How can an antibody grip a surface where small hydrophobic patches lie among positive charges and exposed backbone? Covering such a site displaces water, so buried polar groups need new partners. This is the problem posed by our target, a FeoA domain from Eubacteriales.

Target sequence: MPLNLADKNKIYIIQRIVGNKDMVHRLQSLGFVVGSKISVLSEINENYVVVIKDIKIGLAKEYVKRIIVA

Starting antibody Fv: VH: EVQLVQSGAEVKKPGASVKVSCKASGYTFDDFVIHWVRQAPGQGLEWIGGILPLNGDTKYRQKFQGRVTMTADTSTSTVYMELSSLRSEDTAVYYCARYLQVEDSSGTPQLKMVWGQGTLVTVSS VL: DVQVTQSPSSLSASVGDRVTITCRSSQSDDDDDDDNIISWYLHKPGKAPQLLIYENSNRASGVPDRFSGSGSGTDFTLTISSLQPEDFATYYCMQDDNPPFTFGQGTKVEIK

Predicted complex (target, then binder):
Amino acid sequence: MPLNLADKNKIYIIQRIVGNKDMVHRLQSLGFVVGSKISVLSEINENYVVVIKDIKIGLAKEYVKRIIVA
Amino acid sequence: EVQLVQSGAEVKKPGASVKVSCKASGYTFDDFVIHWVRQAPGQGLEWIGGILPLNGDTKYRQKFQGRVTMTADTSTSTVYMELSSLRSEDTAVYYCARYLQVEDSSGTPQLKMVWGQGTLVTVSS
Amino acid sequence: DVQVTQSPSSLSASVGDRVTITCRSSQSDDDDDDDNIISWYLHKPGKAPQLLIYENSNRASGVPDRFSGSGSGTDFTLTISSLQPEDFATYYCMQDDNPPFTFGQGTKVEIK
């Protein structure tokens, strides 16, 4: 399930990250790696606040939809 | 090496239940969804459902809701799919599978599927 | 469950032909997700299915360049640019952005 469809304040596990090499490397450099725990705190106007490794990160929908969780 | 090894073929009568196992190795079992797909002879592929072993969360195709139960045993790294109230239409090869993210020689991310070898379930009177 | 419909249900083609298979997805109830995610599988009797295309257009590991996927919204296409003898198979699209997932009914590709 893409992370933009996830329930807020629920912990998920990153299953895969989809995109070209640059997109995947950019997300990985921010801590979005396969096997990591992640949650969505809020969404406002297609901008998401996510928690990864206890750090809050703001992401646009374009990035969030590429993080596949379960 | 990521591997999925399934239990052997089963022969069942209509109305019975079958429980197929899928033993995983080569990765952190709890963290990755195991999917179940079947194909009946002369029919198309059907996704049955999936389970995340970490917390036991399941999603099932509505067609199977109420007849299928997926469970995971983290101590043995094994997922089970149980299908009840069997009918002749349930005769199929059942596969477990997971997505695996890999890289090509230039470091570009790619996806593949790792499949179990399949389990033939035959339902006959 | 989201429904997906493939066209055609079967086709015959010669080695070297360009083959095009289409997939049409229905929308989820009340989801504002315009971005359906389609994967394509190849299946041969007696073998596990093989992932060909994921995320609409990405080739899976080990898949030859002659396979390509395209499309957006509700309409998606698998193209085989030059059909080879080993491409005898049934091809399936699958909606896999949000479970439950569903396969199309399949397209059988036969070589003339």

Every structure and binding effect here is computed rather than measured. Numbering runs sequentially along each chain, and the template is the best design so far, initially this Fv.

## Trial 1

What happens with heavy-chain V33D, Q101M and T108Y? Computed binding drops sharply. V33 and Q101 hydrogen-bond to target Q15 and I17 in the template, but the variant cannot be placed reliably, so contacts cannot explain the drop.

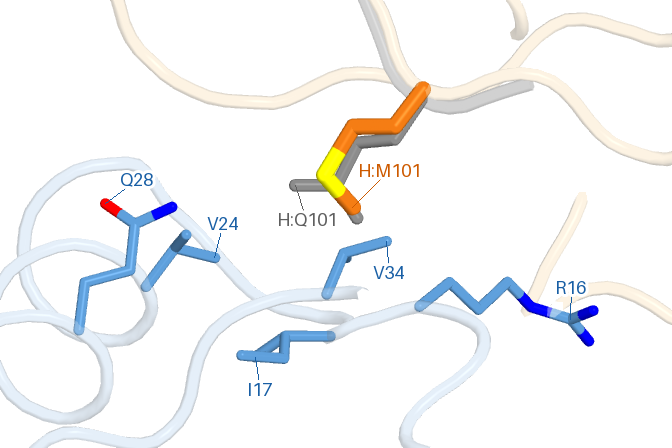
Heavy-chain Q101M overlaid on the template's pose, with the old side chain gray, the new one orange, and target residues including R16 and I17 blue. In every panel, a dashed line is a polar contact in that particular model; only those that persist from model to model count as bonds in the text.

## Trial 2

How do heavy-chain Y99A, Q101Y and P109L fare? They make a far poorer predicted binder. The substitutions replace rings resting on target R16 (Y99) and on target K21 and V24 (P109), and the new arrangement is uncertain.

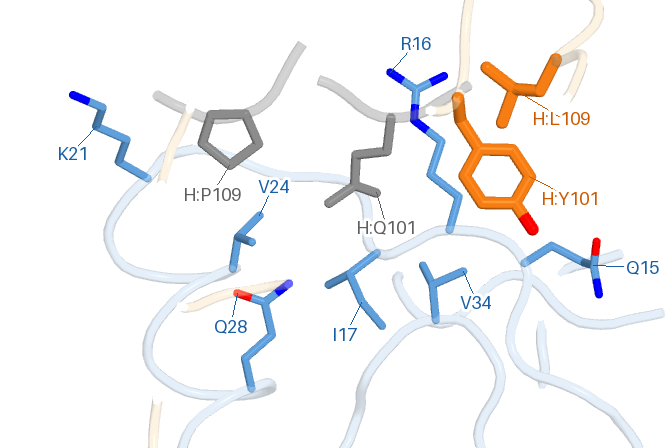
Heavy-chain Q101Y and P109L with target R16, I17, K21 and V24.

## Trial 3

What about heavy-chain D31E, F32N and Y99F? Computed binding goes down. The original residues together touch target I13, Q15, R16 and V34; without a dependable model of the variant, we cannot tell which contacts suffer.

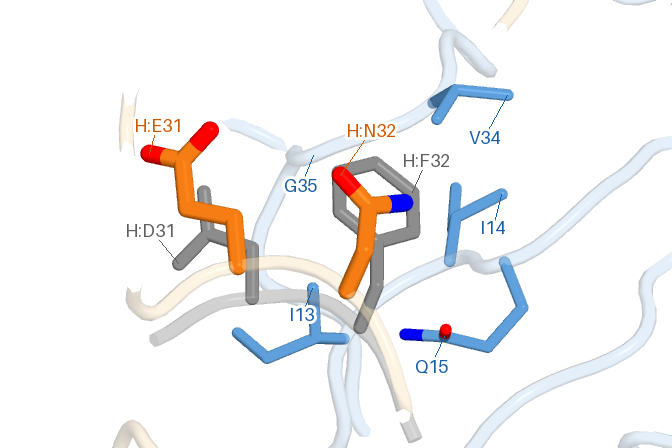
Heavy-chain D31E and F32N with target I13, Q15 and V34.

## Trial 4

What follows from heavy-chain D30T and L54Y with light-chain P99E? This is a far better predicted binder and becomes the template. L54 touches only target I13, whereas Y54 also reaches target K37. T30 now grazes target I13, and E99, like the proline, only brushes target M1.

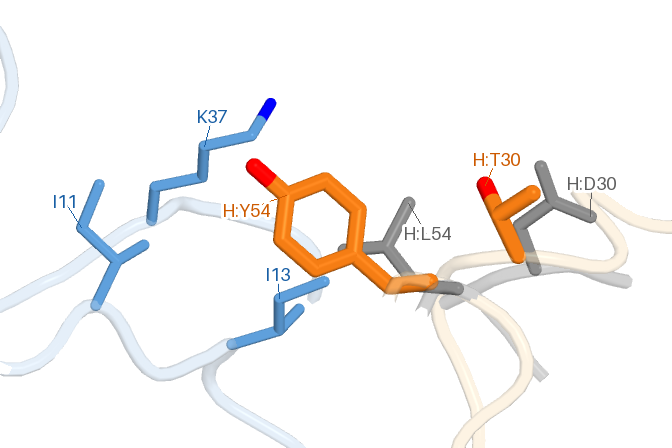
Heavy-chain L54Y and D30T with target I11, I13 and K37.

## Trial 5

What does heavy-chain Y54I do alone? Computed binding falls. Isoleucine keeps the contact with target I13 but loses target K37. Hydrophobicity alone seems insufficient: the longer tyrosine can probably lie against both the isoleucine and the lysine.

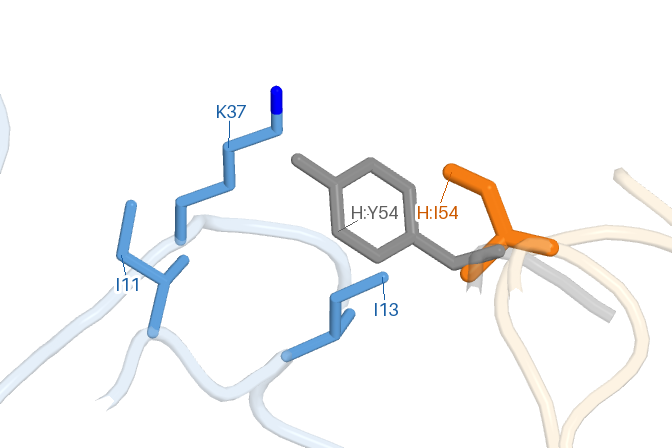
Heavy-chain Y54I with target I11, I13 and K37.

## Trial 6

And heavy-chain V33A and Q101Y with light-chain F101Y? Computed binding goes up, and all three enter the template. Heavy-chain Y101 keeps the hydrogen bond to target I17's backbone and adds packing against target R16 and V34. Light-chain Y101 hydrogen-bonds to that arginine, while heavy-chain A33 retains its backbone bond to target Q15. Contacts with target K21 and V24 disappear, and no single substitution can take the credit.

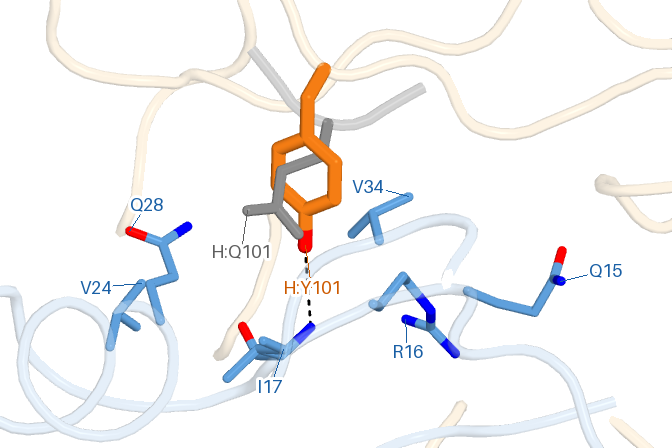
Heavy-chain Q101Y with target R16, I17 and V34.

## Trial 7

Where do heavy-chain A33L, Y54V and D57Q lead? They give a much poorer predicted binder. L33 adds packing against target Q15 and A70, but V54 gives up nearly all the tyrosine's contacts, and neutral Q57 cannot keep the salt bridge to target K10.

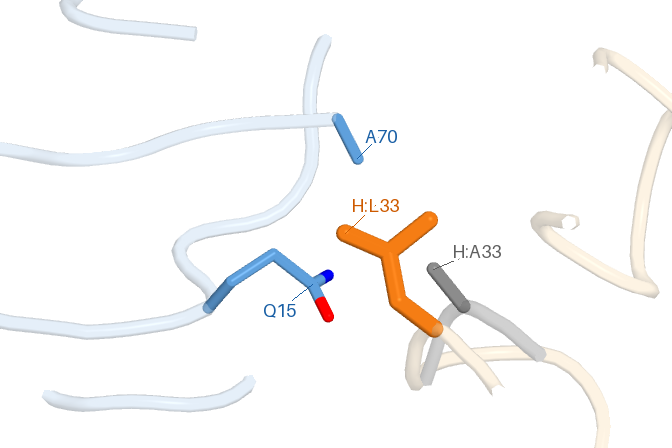
Heavy-chain A33L with target Q15 and A70.

## Trial 8

What of light-chain D33Y, N98F and Y101Q? Computed binding falls steeply. Y33 gains target L5, but F98 leaves target P2 and Q101 loses the hydrogen bond to target R16. New salt bridges elsewhere apparently fail to compensate.

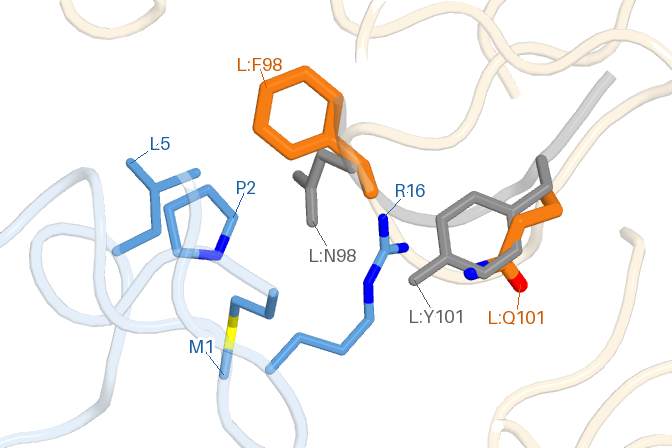
Light-chain N98F and Y101Q with target P2, L5 and R16.

## Trial 9

What if heavy-chain Y54I and D57R join light-chain N98F? The result is a far poorer predicted binder. Arginine puts a positive charge where aspartate pairs with target K10, so repulsion is plausible, though the variant's structure is too uncertain to confirm it.

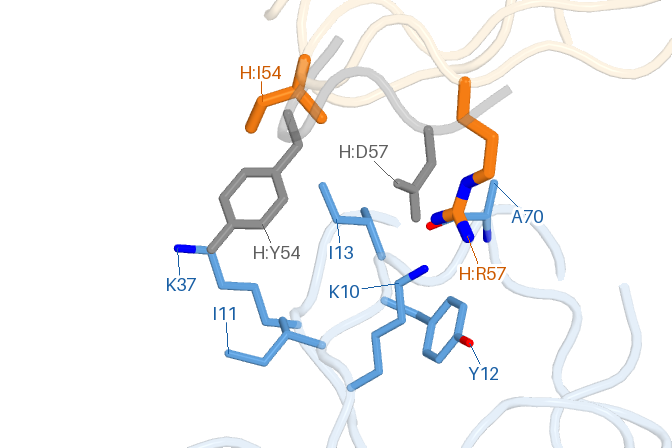
Heavy-chain D57R and Y54I with target K10, I13 and K37.

## Trial 10

How does heavy-chain Y101Q fare with light-chain D96E and N98Y? Computed binding goes far down. Q101 keeps the bond to target I17 but loses packing against target R16 and V34. E96 preserves the salt bridge to that arginine, and position 98 trades target P2 for L5. Their separate effects are unresolved.

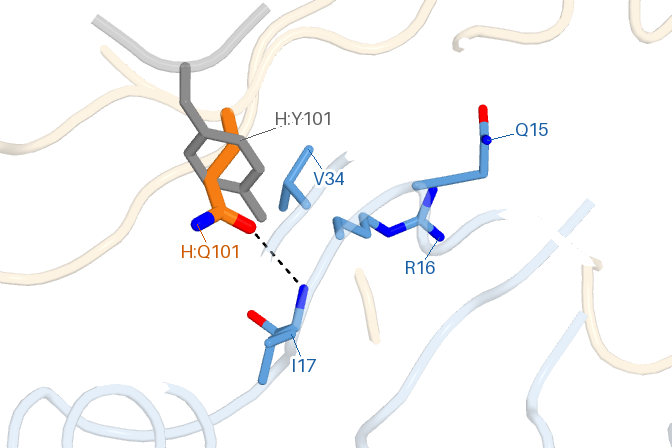
Heavy-chain Y101Q with target R16, I17 and V34.

## Trial 11

What comes of heavy-chain F32Y? Computed binding is about the same, and the template stays. Either ring rests against target V34, and the added hydroxyl finds no evident partner.

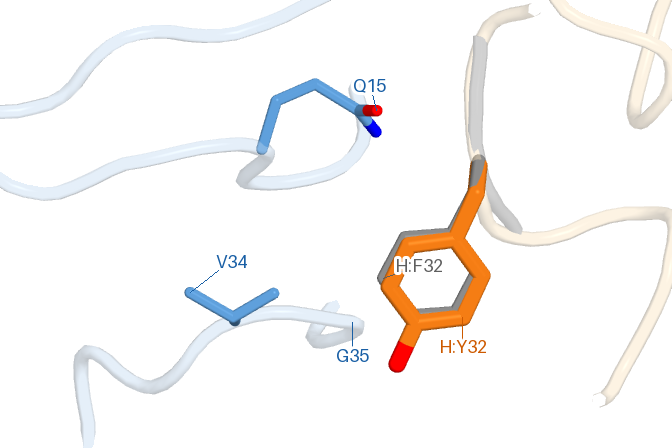
Heavy-chain F32Y with target Q15, V34 and G35.

## Trial 12

What about heavy-chain Y99R with light-chain D33Y and E55R? This is a much poorer predicted binder. In the template, Y99 lies against target R16, while E55 touches target V18 and hydrogen-bonds to target G19's backbone. Two added arginines may suit this basic surface badly, but no trustworthy pose emerges.

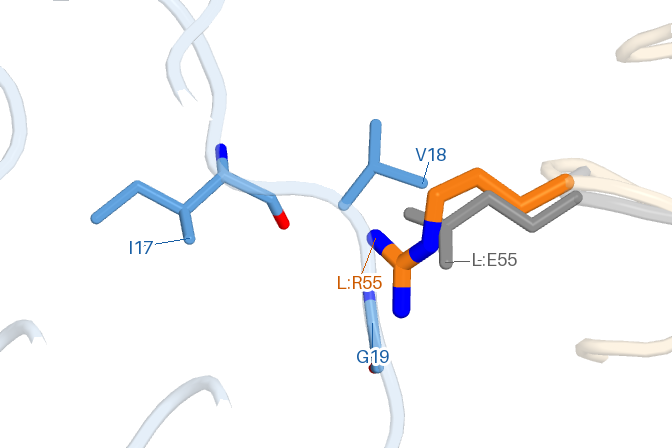
Light-chain E55R overlaid on the template's pose, with target I17, V18 and G19.

## Trial 13

What does light-chain D97Y do? Computed binding rises, and the variant becomes the template. Aspartate only grazes target P2; tyrosine packs against target P2 and I68 and hydrogen-bonds to target K65's backbone. A ring with a polar tip seems well suited to nonpolar surface bordered by backbone.

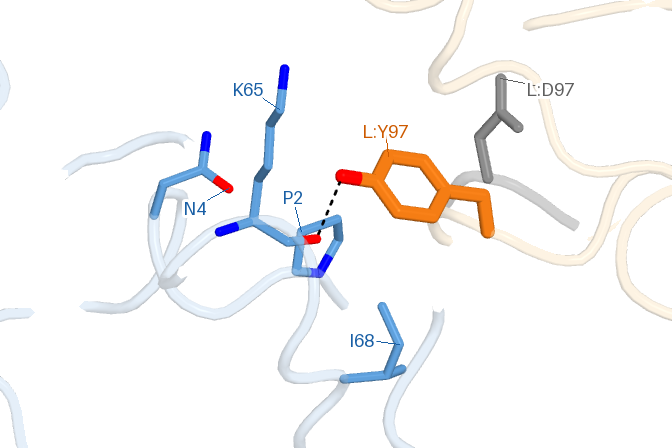
Light-chain D97Y with target P2, K65 and I68.

## Trial 14

And light-chain D32S? Computed binding hardly moves, leaving the template as it is. Neither side chain makes lasting contact with the target, which probably explains the indifference.

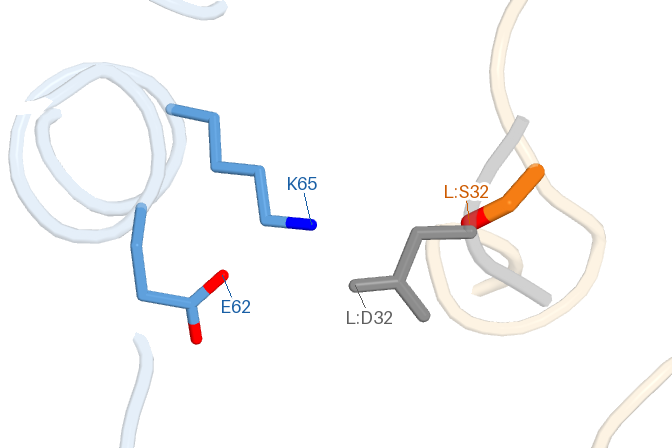
Light-chain D32S with target E62 and K65.

## Trial 15

What happens with heavy-chain N55G and Y99L plus light-chain Y97Q? Computed binding drops a long way. Q97 loses the tyrosine's hold on target I68 and K65 and only brushes P2. L99 still meets target R16, but two light-chain hydrogen bonds to that arginine vanish. G55 gives up only marginal contacts.

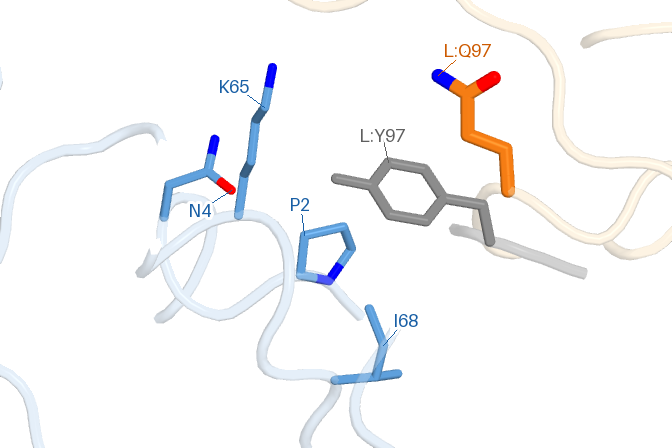
Light-chain Y97Q with target P2, K65 and I68.

## Trial 16

How about heavy-chain Y99A and L111K with light-chain N98D? They make a poorer predicted binder. D98 still touches target P2, but both heavy-chain positions lose target R16. Heavy-chain Y101 also lets go of target I17 and V34, suggesting that its loop shifts.

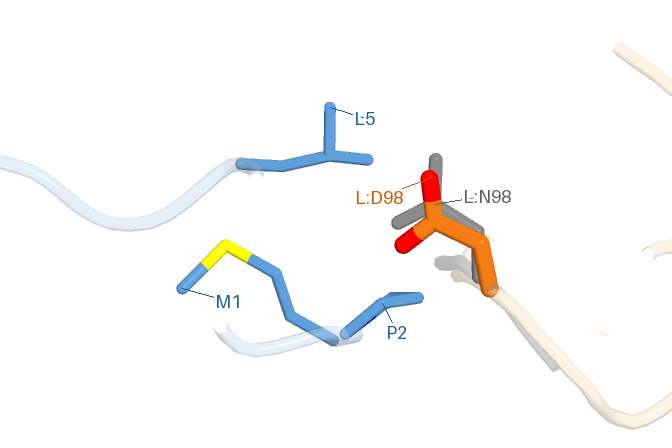
Light-chain N98D with target M1, P2 and L5.

## Trial 17

What do heavy-chain A33T, L52Y and Y54F bring? Computed binding is far lower. T33 keeps its backbone bond to target Q15, but Y52 loses target I13, F54 makes no stable contact, and the salt bridge to target K10 breaks. Either the missing hydroxyl at 54 or added bulk nearby could be responsible.

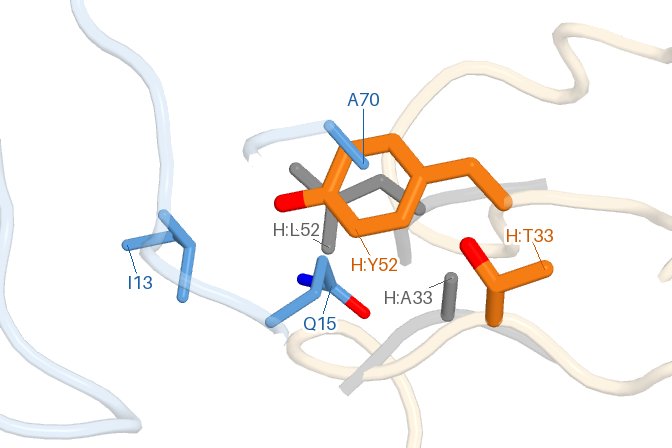
Heavy-chain L52Y and A33T with target I13, Q15 and A70.

## Trial 18

What results from heavy-chain D31N and Y101Q with light-chain Y101F? Computed binding stays roughly level, so the template is kept. Heavy-chain Q101 holds target R16 and I17 but not V34, and light-chain F101 loses the bond to the arginine. New heavy-chain contacts with target I13, K21 and H25 may offset these losses.

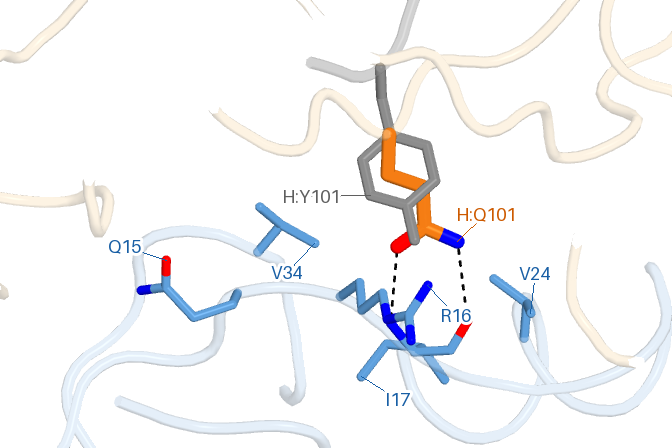
Heavy-chain Y101Q with target R16, I17 and V34.

## What the target wants

The best design comes from trial 13 and is a far better predicted binder than the start. It carries heavy-chain D30T, V33A, L54Y and Q101Y, and light-chain D97Y, P99E and F101Y.

Its sequence: VH: EVQLVQSGAEVKKPGASVKVSCKASGYTFTDFAIHWVRQAPGQGLEWIGGILPYNGDTKYRQKFQGRVTMTADTSTSTVYMELSSLRSEDTAVYYCARYLYVEDSSGTPQLKMVWGQGTLVTVSS VL: DVQVTQSPSSLSASVGDRVTITCRSSQSDDDDDDDNIISWYLHKPGKAPQLLIYENSNRASGVPDRFSGSGSGTDFTLTISSLQPEDFATYYCMQDYNEPYTFGQGTKVEIK

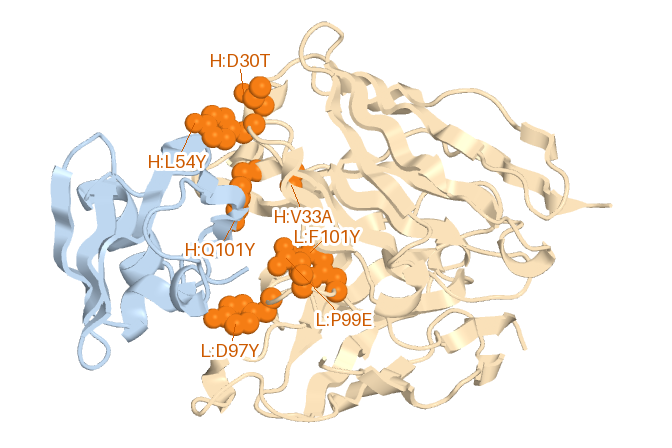
The final complex, with the target pale blue, the binder pale orange and side chains that differ from the start as orange spheres.

The predictions most clearly favor two tyrosines, each tested alone: heavy-chain Y54 across target I11, I13 and K37, and light-chain Y97 against target P2, I68 and the backbone of K65.

Evidence elsewhere comes mostly from combined substitutions. Around target R16, it favors heavy-chain Y99, an acid at light-chain 96 and tyrosine at position 101 of both chains, although heavy-chain glutamine with light-chain phenylalanine does about as well in one combination. It also favors acidic heavy-chain D57 opposite target K10, leucine at heavy-chain 52 against target I13 and A70, and a small residue at heavy-chain 33, which meets target Q15 through a backbone bond. Heavy-chain 32 accepts either phenylalanine or tyrosine.

The predictions argue against arginine in place of heavy-chain D57 or light-chain E55, aromatic bulk at light-chain 98, and shorter aliphatic side chains at heavy-chain 54. Overall, they favor rings that cover the nonpolar patches, with acids and hydrogen-bonding groups to meet the charges and backbone between them.